Mutations in a minibinder against a PepSY domain-containing protein

A glutamate, set on a helix among alanines and lysines, marked the site on the target, a PepSY domain-containing protein from Planctomycetota. The structures and binding effects described here were all predicted by computer, and none was measured in a laboratory.

Target sequence: MSDKCTDERKNINIAQVPAVVKAAIEKETAGCTIKKIVKKEADGKTCYAVECVKNGVEKKLKFTEEGSIVTDKGEKPKSGAGTSCC

Starting binder, 93 residues: SEEVEKVAKEAIELIEKHEGIKLTLVSSEEVPNPEDDSTFYFYYLKSDNGKNYALVIRVRKGKIVQVKAYADDYFYIFWRDDNGNLKYKLISN

A model of the two together, with the target as the first chain:
Amino acid sequence: MSDKCTDERKNINIAQVPAVVKAAIEKETAGCTIKKIVKKEADGKTCYAVECVKNGVEKKLKFTEEGSIVTDKGEKPKSGAGTSCC
Amino acid sequence: SEEVEKVAKEAIELIEKHEGIKLTLVSSEEVPNPEDDSTFYFYYLKSDNGKNYALVIRVRKGKIVQVKAYADDYFYIFWRDDNGNLKYKLISN
């Protein structure tokens, strides 16, 4: 049994996603086929990673639990710590 | 669209009655989807007990083809029966 302190991942269906996140996913993935949704929890933060396909091309999006798109390119360069998941 | 607004009001009222809450419209938006020639109408709602809901209506070729309302742990699917009455069921997990 693993004792690693890693983020918790769980494949979930759309019904298990908060209402504001469900709406954000539907808005941002319109025209895409959703392949899976993964709930990630780390350090008291929750985000939702969505994998979808449009015209054979994979797209990956992340949403906060408030329904905002998570961007990996913040203005803040690292200050010793990496970019947080959420 | 007048038909979309009518369905939206009916769906909101059904949720209010089913859950015993009052819903207030916070905002709405219209989002086209050219992939399947449809338009999505989003209605963002807040209940008097502080919960968020989102009503989504999809229109294709001038016809409503989908009516859903998202809650935190479940969602509603709506349809009209043969008599034109709006019905619903809940989907969870």

The binder laid its strands against the target's helix, meeting target Glu26 with Phe40, Phe42, Lys68 and Tyr70. Each candidate carried binder mutations and was compared with its parent, the best design up to that point.

The first candidate, Tyr44→Arg, replaced a strand residue that grazed target Ala23 and Lys27. It was predicted to weaken binding greatly. No reliable complex emerged, perhaps because a positive charge was unwelcome near Lys27.

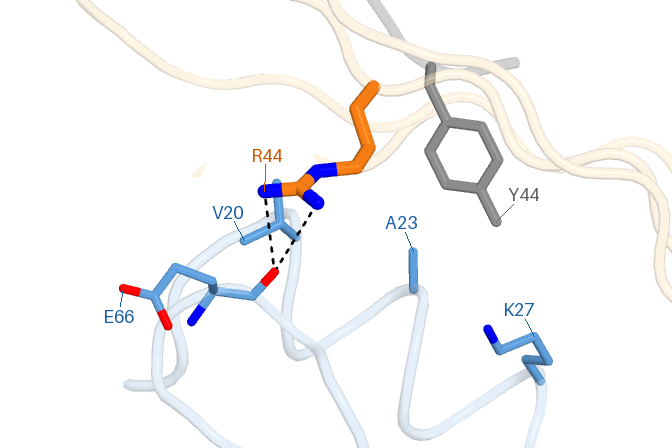
Tyr44→Arg near target Val20, Ala23 and Lys27, with the old side chain gray, the new one orange and target residues blue. Throughout, dashed lines are the polar contacts of just the one model drawn; the text counts only contacts that most of the models share.

Glu29→Pro, Ala54→Asp and Asp73→Glu came together. Glu29 had formed a salt bridge with target Lys27, Ala54 had brushed target Ala19 and Ala23, and Asp73 target Ala15 and Lys22. Predicted binding weakened sharply, and the binder found no convincing position. The lost bridge, a proline in a strand or a charge facing alanines could each have been responsible.

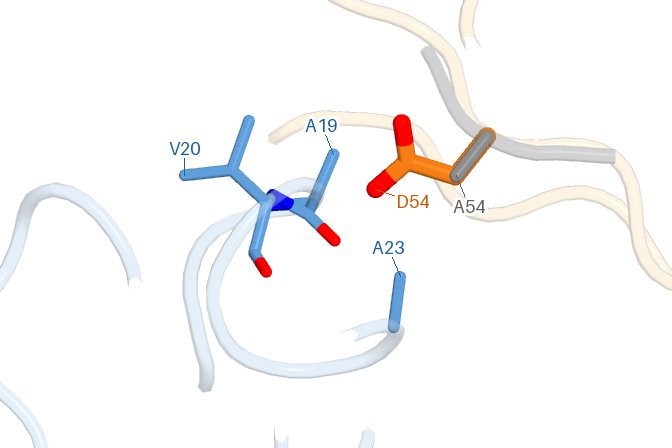
Ala54→Asp beside target Ala19, Val20 and Ala23.

Tyr53→Lys and Ser92→Asn altered residues that lightly touched target Ala19 and Ala15, respectively. The pair was predicted to weaken binding. Neither new residue held a contact, and binder Asn52 and Phe75 lost their packing on target Val20 and Ala15, suggesting that this end of the interface had loosened.

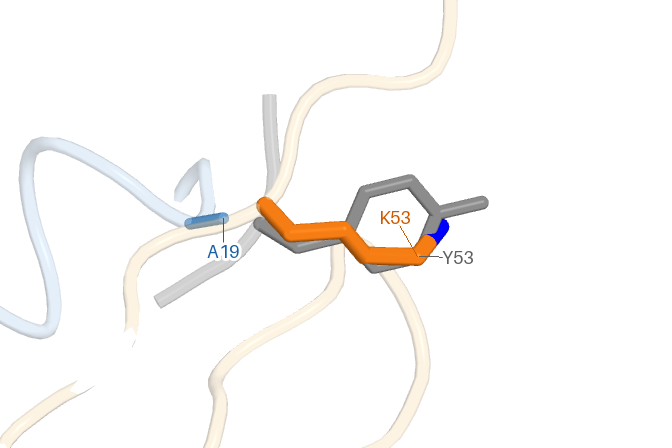
Tyr53→Lys with target Ala19.

Phe40→Tyr added a hydroxyl to a ring resting on target Glu26, while Asp72→Lys changed a loop residue hydrogen-bonded to the backbone of target Ala19 and, through its own backbone, to target Lys22. Together they were predicted to weaken binding severely. The complex could not be modelled confidently. Charge reversal near Lys22 was a plausible cause, but was not isolated.

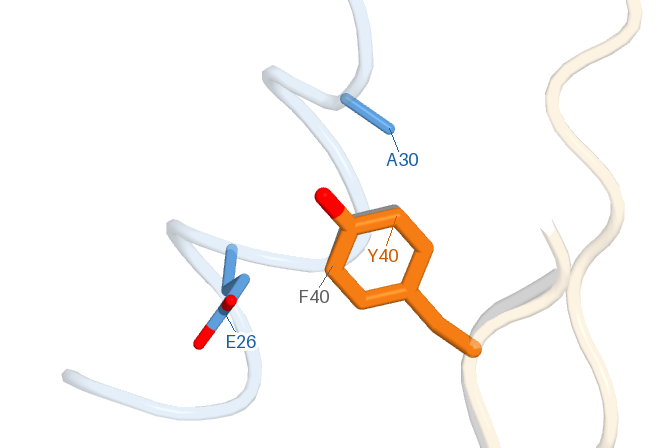
Phe40→Tyr next to target Glu26 and Ala30.

Phe42→Lys removed a ring that lay across target Ala23, Glu26 and Lys27. A large loss of binding strength was predicted, with no dependable pose. The alanine and the hydrocarbon stems of its charged neighbours probably needed a broad nonpolar cover.

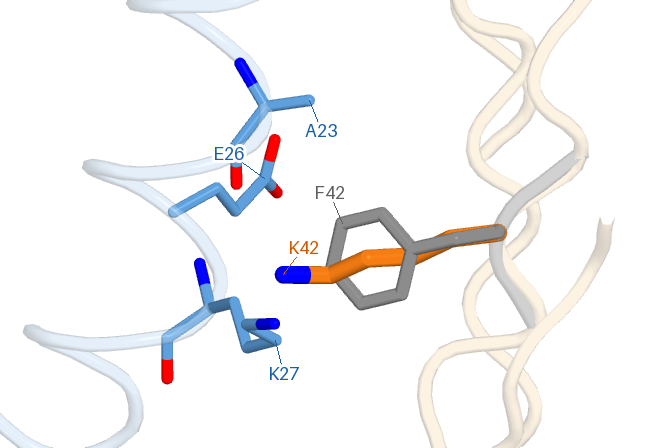
Phe42→Lys against target Ala23, Glu26 and Lys27.

Asp73→Asn neutralized a loop residue in marginal contact with target Ala15 and Lys22. This mutation was predicted to strengthen binding, and the candidate became the parent. Asn73 touched the same residues just as lightly, while binder Asn93 gained a hydrogen bond to target Asn13. Removing a charge next to binder Asp72 may have settled the loop.

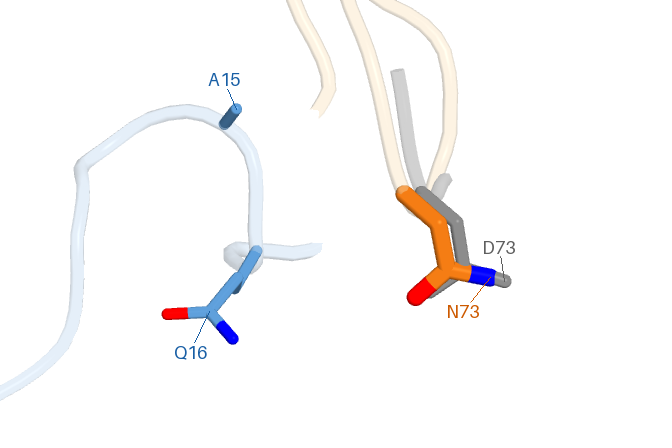
Asp73→Asn near target Ala15 and Gln16.

Asp36→Tyr changed a loop residue with no lasting target contact, and the accompanying Phe75→Tyr a ring packed on target Ala15. Predicted binding strengthened, and both were carried forward. Tyr36 packed on target Lys54, and Tyr75 kept the Ala15 contact. The added packing may have helped, though the two contributions were not separated.

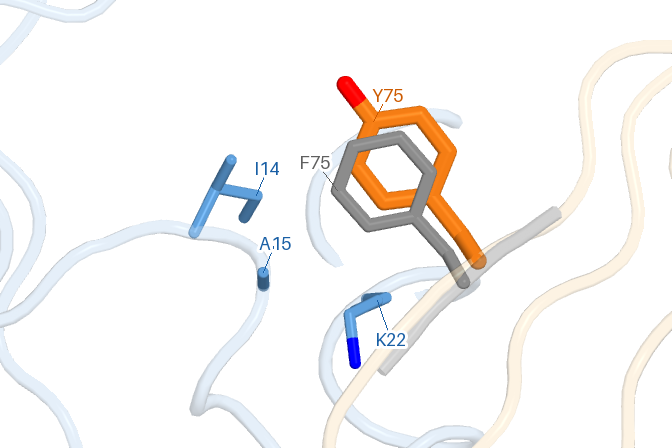
Phe75→Tyr with target Ile14, Ala15 and Lys22.

Ser38→Glu, at a position without steady contact, was paired with Asn73→Asp, which restored the charge skirting target Ala15 and Lys22. The prediction was for much weaker binding. Contacts at both positions were unchanged and offered no explanation, although the result agreed with the earlier preference for Asn73.

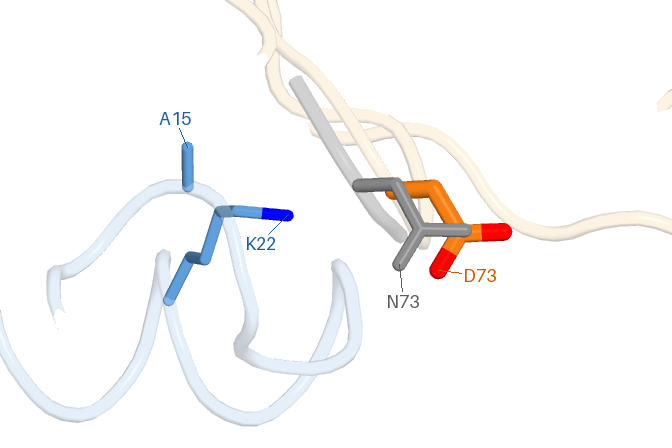
Asn73→Asp near target Ala15 and Lys22.

Glu29→Met put an uncharged side chain in place of the salt-bridge partner of target Lys27. It was predicted to weaken binding drastically, and no credible complex formed. Like proline, methionine could not pair with the lysine, which suggested that the charge mattered.

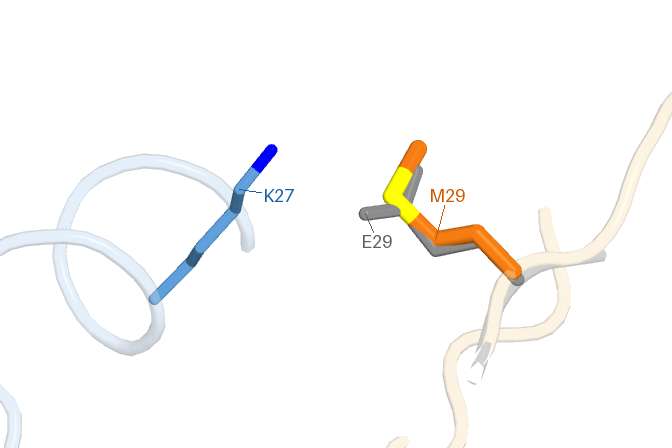
Glu29→Met opposite target Lys27.

Phe40→Met, Leu55→Ile and Val56→Tyr were introduced together. Phe40 had packed on target Glu26 and Ala30, Leu55 had made no steady contact, and Val56 had scarcely reached Glu26. The combination was predicted to strengthen binding and became the parent. Met40 lay on target Lys27 and Ala30, Ile55 still lacked contact, and Tyr56 packed on Glu26 and hydrogen-bonded to it. The flexible methionine may have left room for the tyrosine, but no mutation could be credited alone.

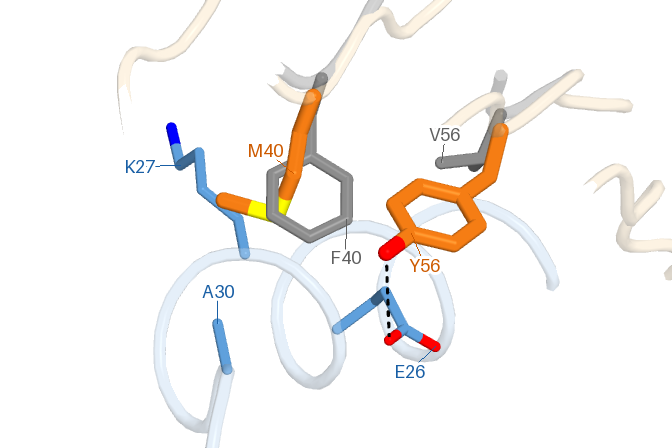
Phe40→Met and Val56→Tyr around target Glu26, Lys27 and Ala30.

Phe42→Val shrank the ring covering target Ala23, Glu26 and Lys27, and Tyr74→Met changed a residue whose backbone bonded to that of target Ala15. Binding was predicted to weaken greatly, leaving the pose uncertain. Valine, like lysine, presumably lacked the ring's breadth, though Met74 may have contributed.

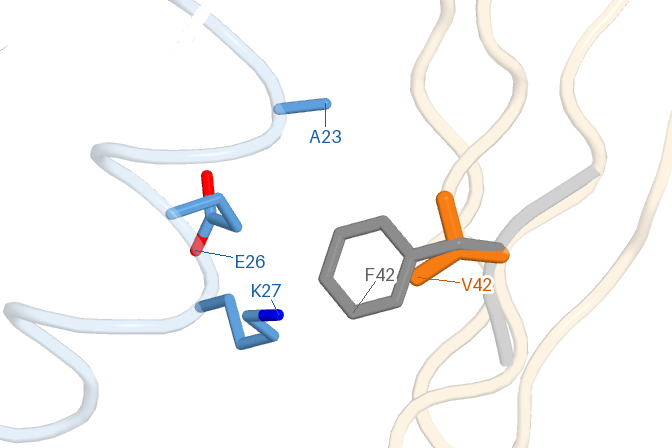
Phe42→Val against target Ala23, Glu26 and Lys27.

Tyr53→Trp enlarged a strand residue that only brushed target Ala19. Predicted binding became far weaker. The binder sat differently on the target, and Trp53 made no stable contact. Since lysine had also fared poorly here, tyrosine may have supported the binder's own fold.

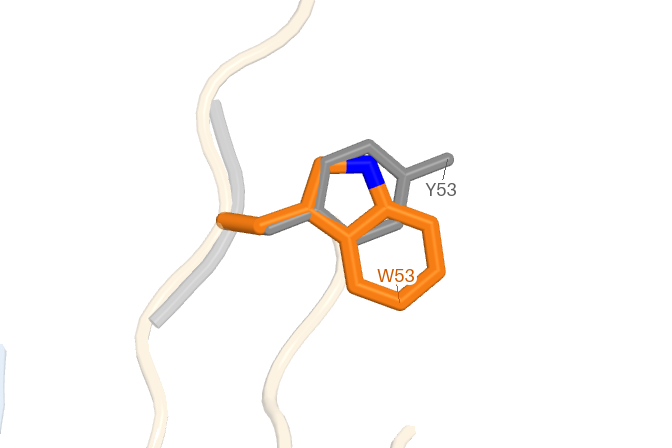
Tyr53→Trp, with no target residue close enough to draw.

Asp72→Met altered the loop residue bonded to the Ala19 backbone and Lys22 of the target. It was predicted to weaken binding substantially. No trustworthy pose was found, probably because methionine, like lysine, could not replace the carboxylate as an acceptor for a backbone amide.

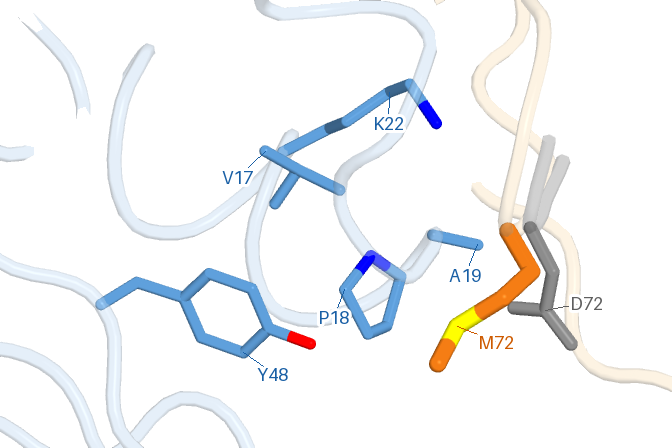
Asp72→Met among target Val17, Pro18, Ala19 and Lys22.

Asn33→Tyr enlarged a residue that just reached target Ala30. Predicted binding was essentially unchanged, and the parent was kept. Tyr33 packed on target Ala30 and Gly31 and hydrogen-bonded to their backbones, but binder Tyr56 lost its bond to target Glu26, which may have cancelled the gain.

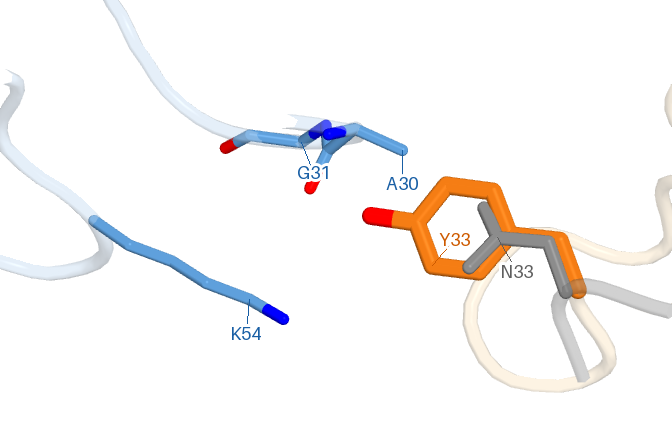
Asn33→Tyr beside target Ala30, Gly31 and Lys54.

Tyr36→Phe and Tyr56→His removed two hydroxyls. In this parent, Tyr36 packed on target Gly31 and hydrogen-bonded to its backbone, while Tyr56 packed on and bonded to target Glu26. The pair was predicted to weaken binding greatly, and the binder could not be placed with confidence. Phenylalanine had no donor and histidine a shorter reach, so either might have been the cause.

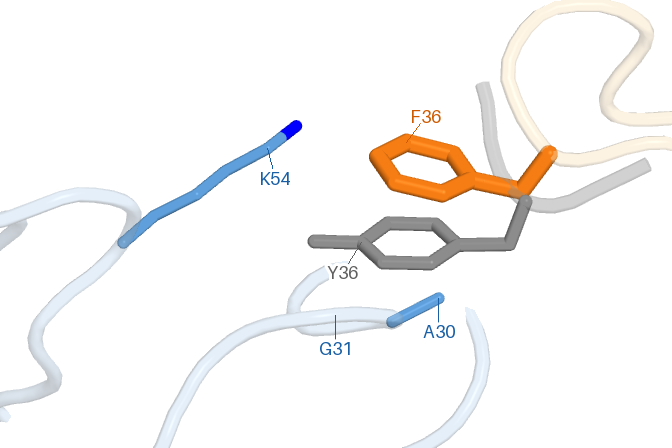
Tyr36→Phe near target Ala30, Gly31 and Lys54.

Gln66→Arg changed a strand residue with no persistent target contact. It was predicted to leave binding about the same, and was not kept. Arg66 also made no steady contact, which probably explained the tolerance.

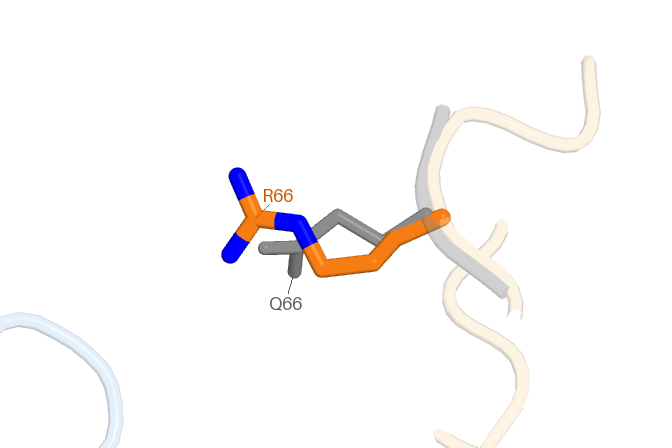
Gln66→Arg, with no target residue close enough to draw.

The best design overall carried Asp36→Tyr, Phe40→Met, Leu55→Ile, Val56→Tyr, Asp73→Asn and Phe75→Tyr. Its interface was modelled confidently, and it was predicted to bind far more strongly than the starting binder.

Final sequence: SEEVEKVAKEAIELIEKHEGIKLTLVSSEEVPNPEYDSTMYFYYLKSDNGKNYAIYIRVRKGKIVQVKAYADNYYYIFWRDDNGNLKYKLISN

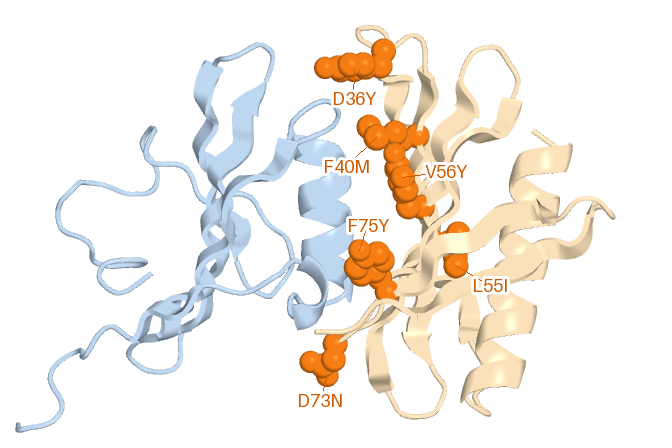
The final complex, with the target pale blue, the binder pale orange and side chains that differ from the start as orange spheres.

The predictions favored a binder that covered the target's helix with aromatic rings and paired with its charges. Binder Phe42 and Tyr70 supplied the cover around target Ala23, while binder Tyr56, Lys68 and Tyr70 offered hydrogen bonds or a positive charge to target Glu26. Target Lys27 called for an acid at binder position 29, with nonpolar packing from Val31 and Met40. At one end, binder Asp72 provided an acceptor for the target's Ala19 backbone, with neutral Asn73 beside it and Tyr75 on target Ala15 and Lys22. At the other, binder Tyr36 donated a hydrogen bond to target Gly31, and Glu35 paired with target Lys54.

The predictions argued against losing the acids at binder positions 29 and 72, the ring at 42, or the tyrosines at 36 and 56 together. They also disfavored arginine at 44, an acid at 73 and replacement of Tyr53, even though these positions made only faint contact with the target.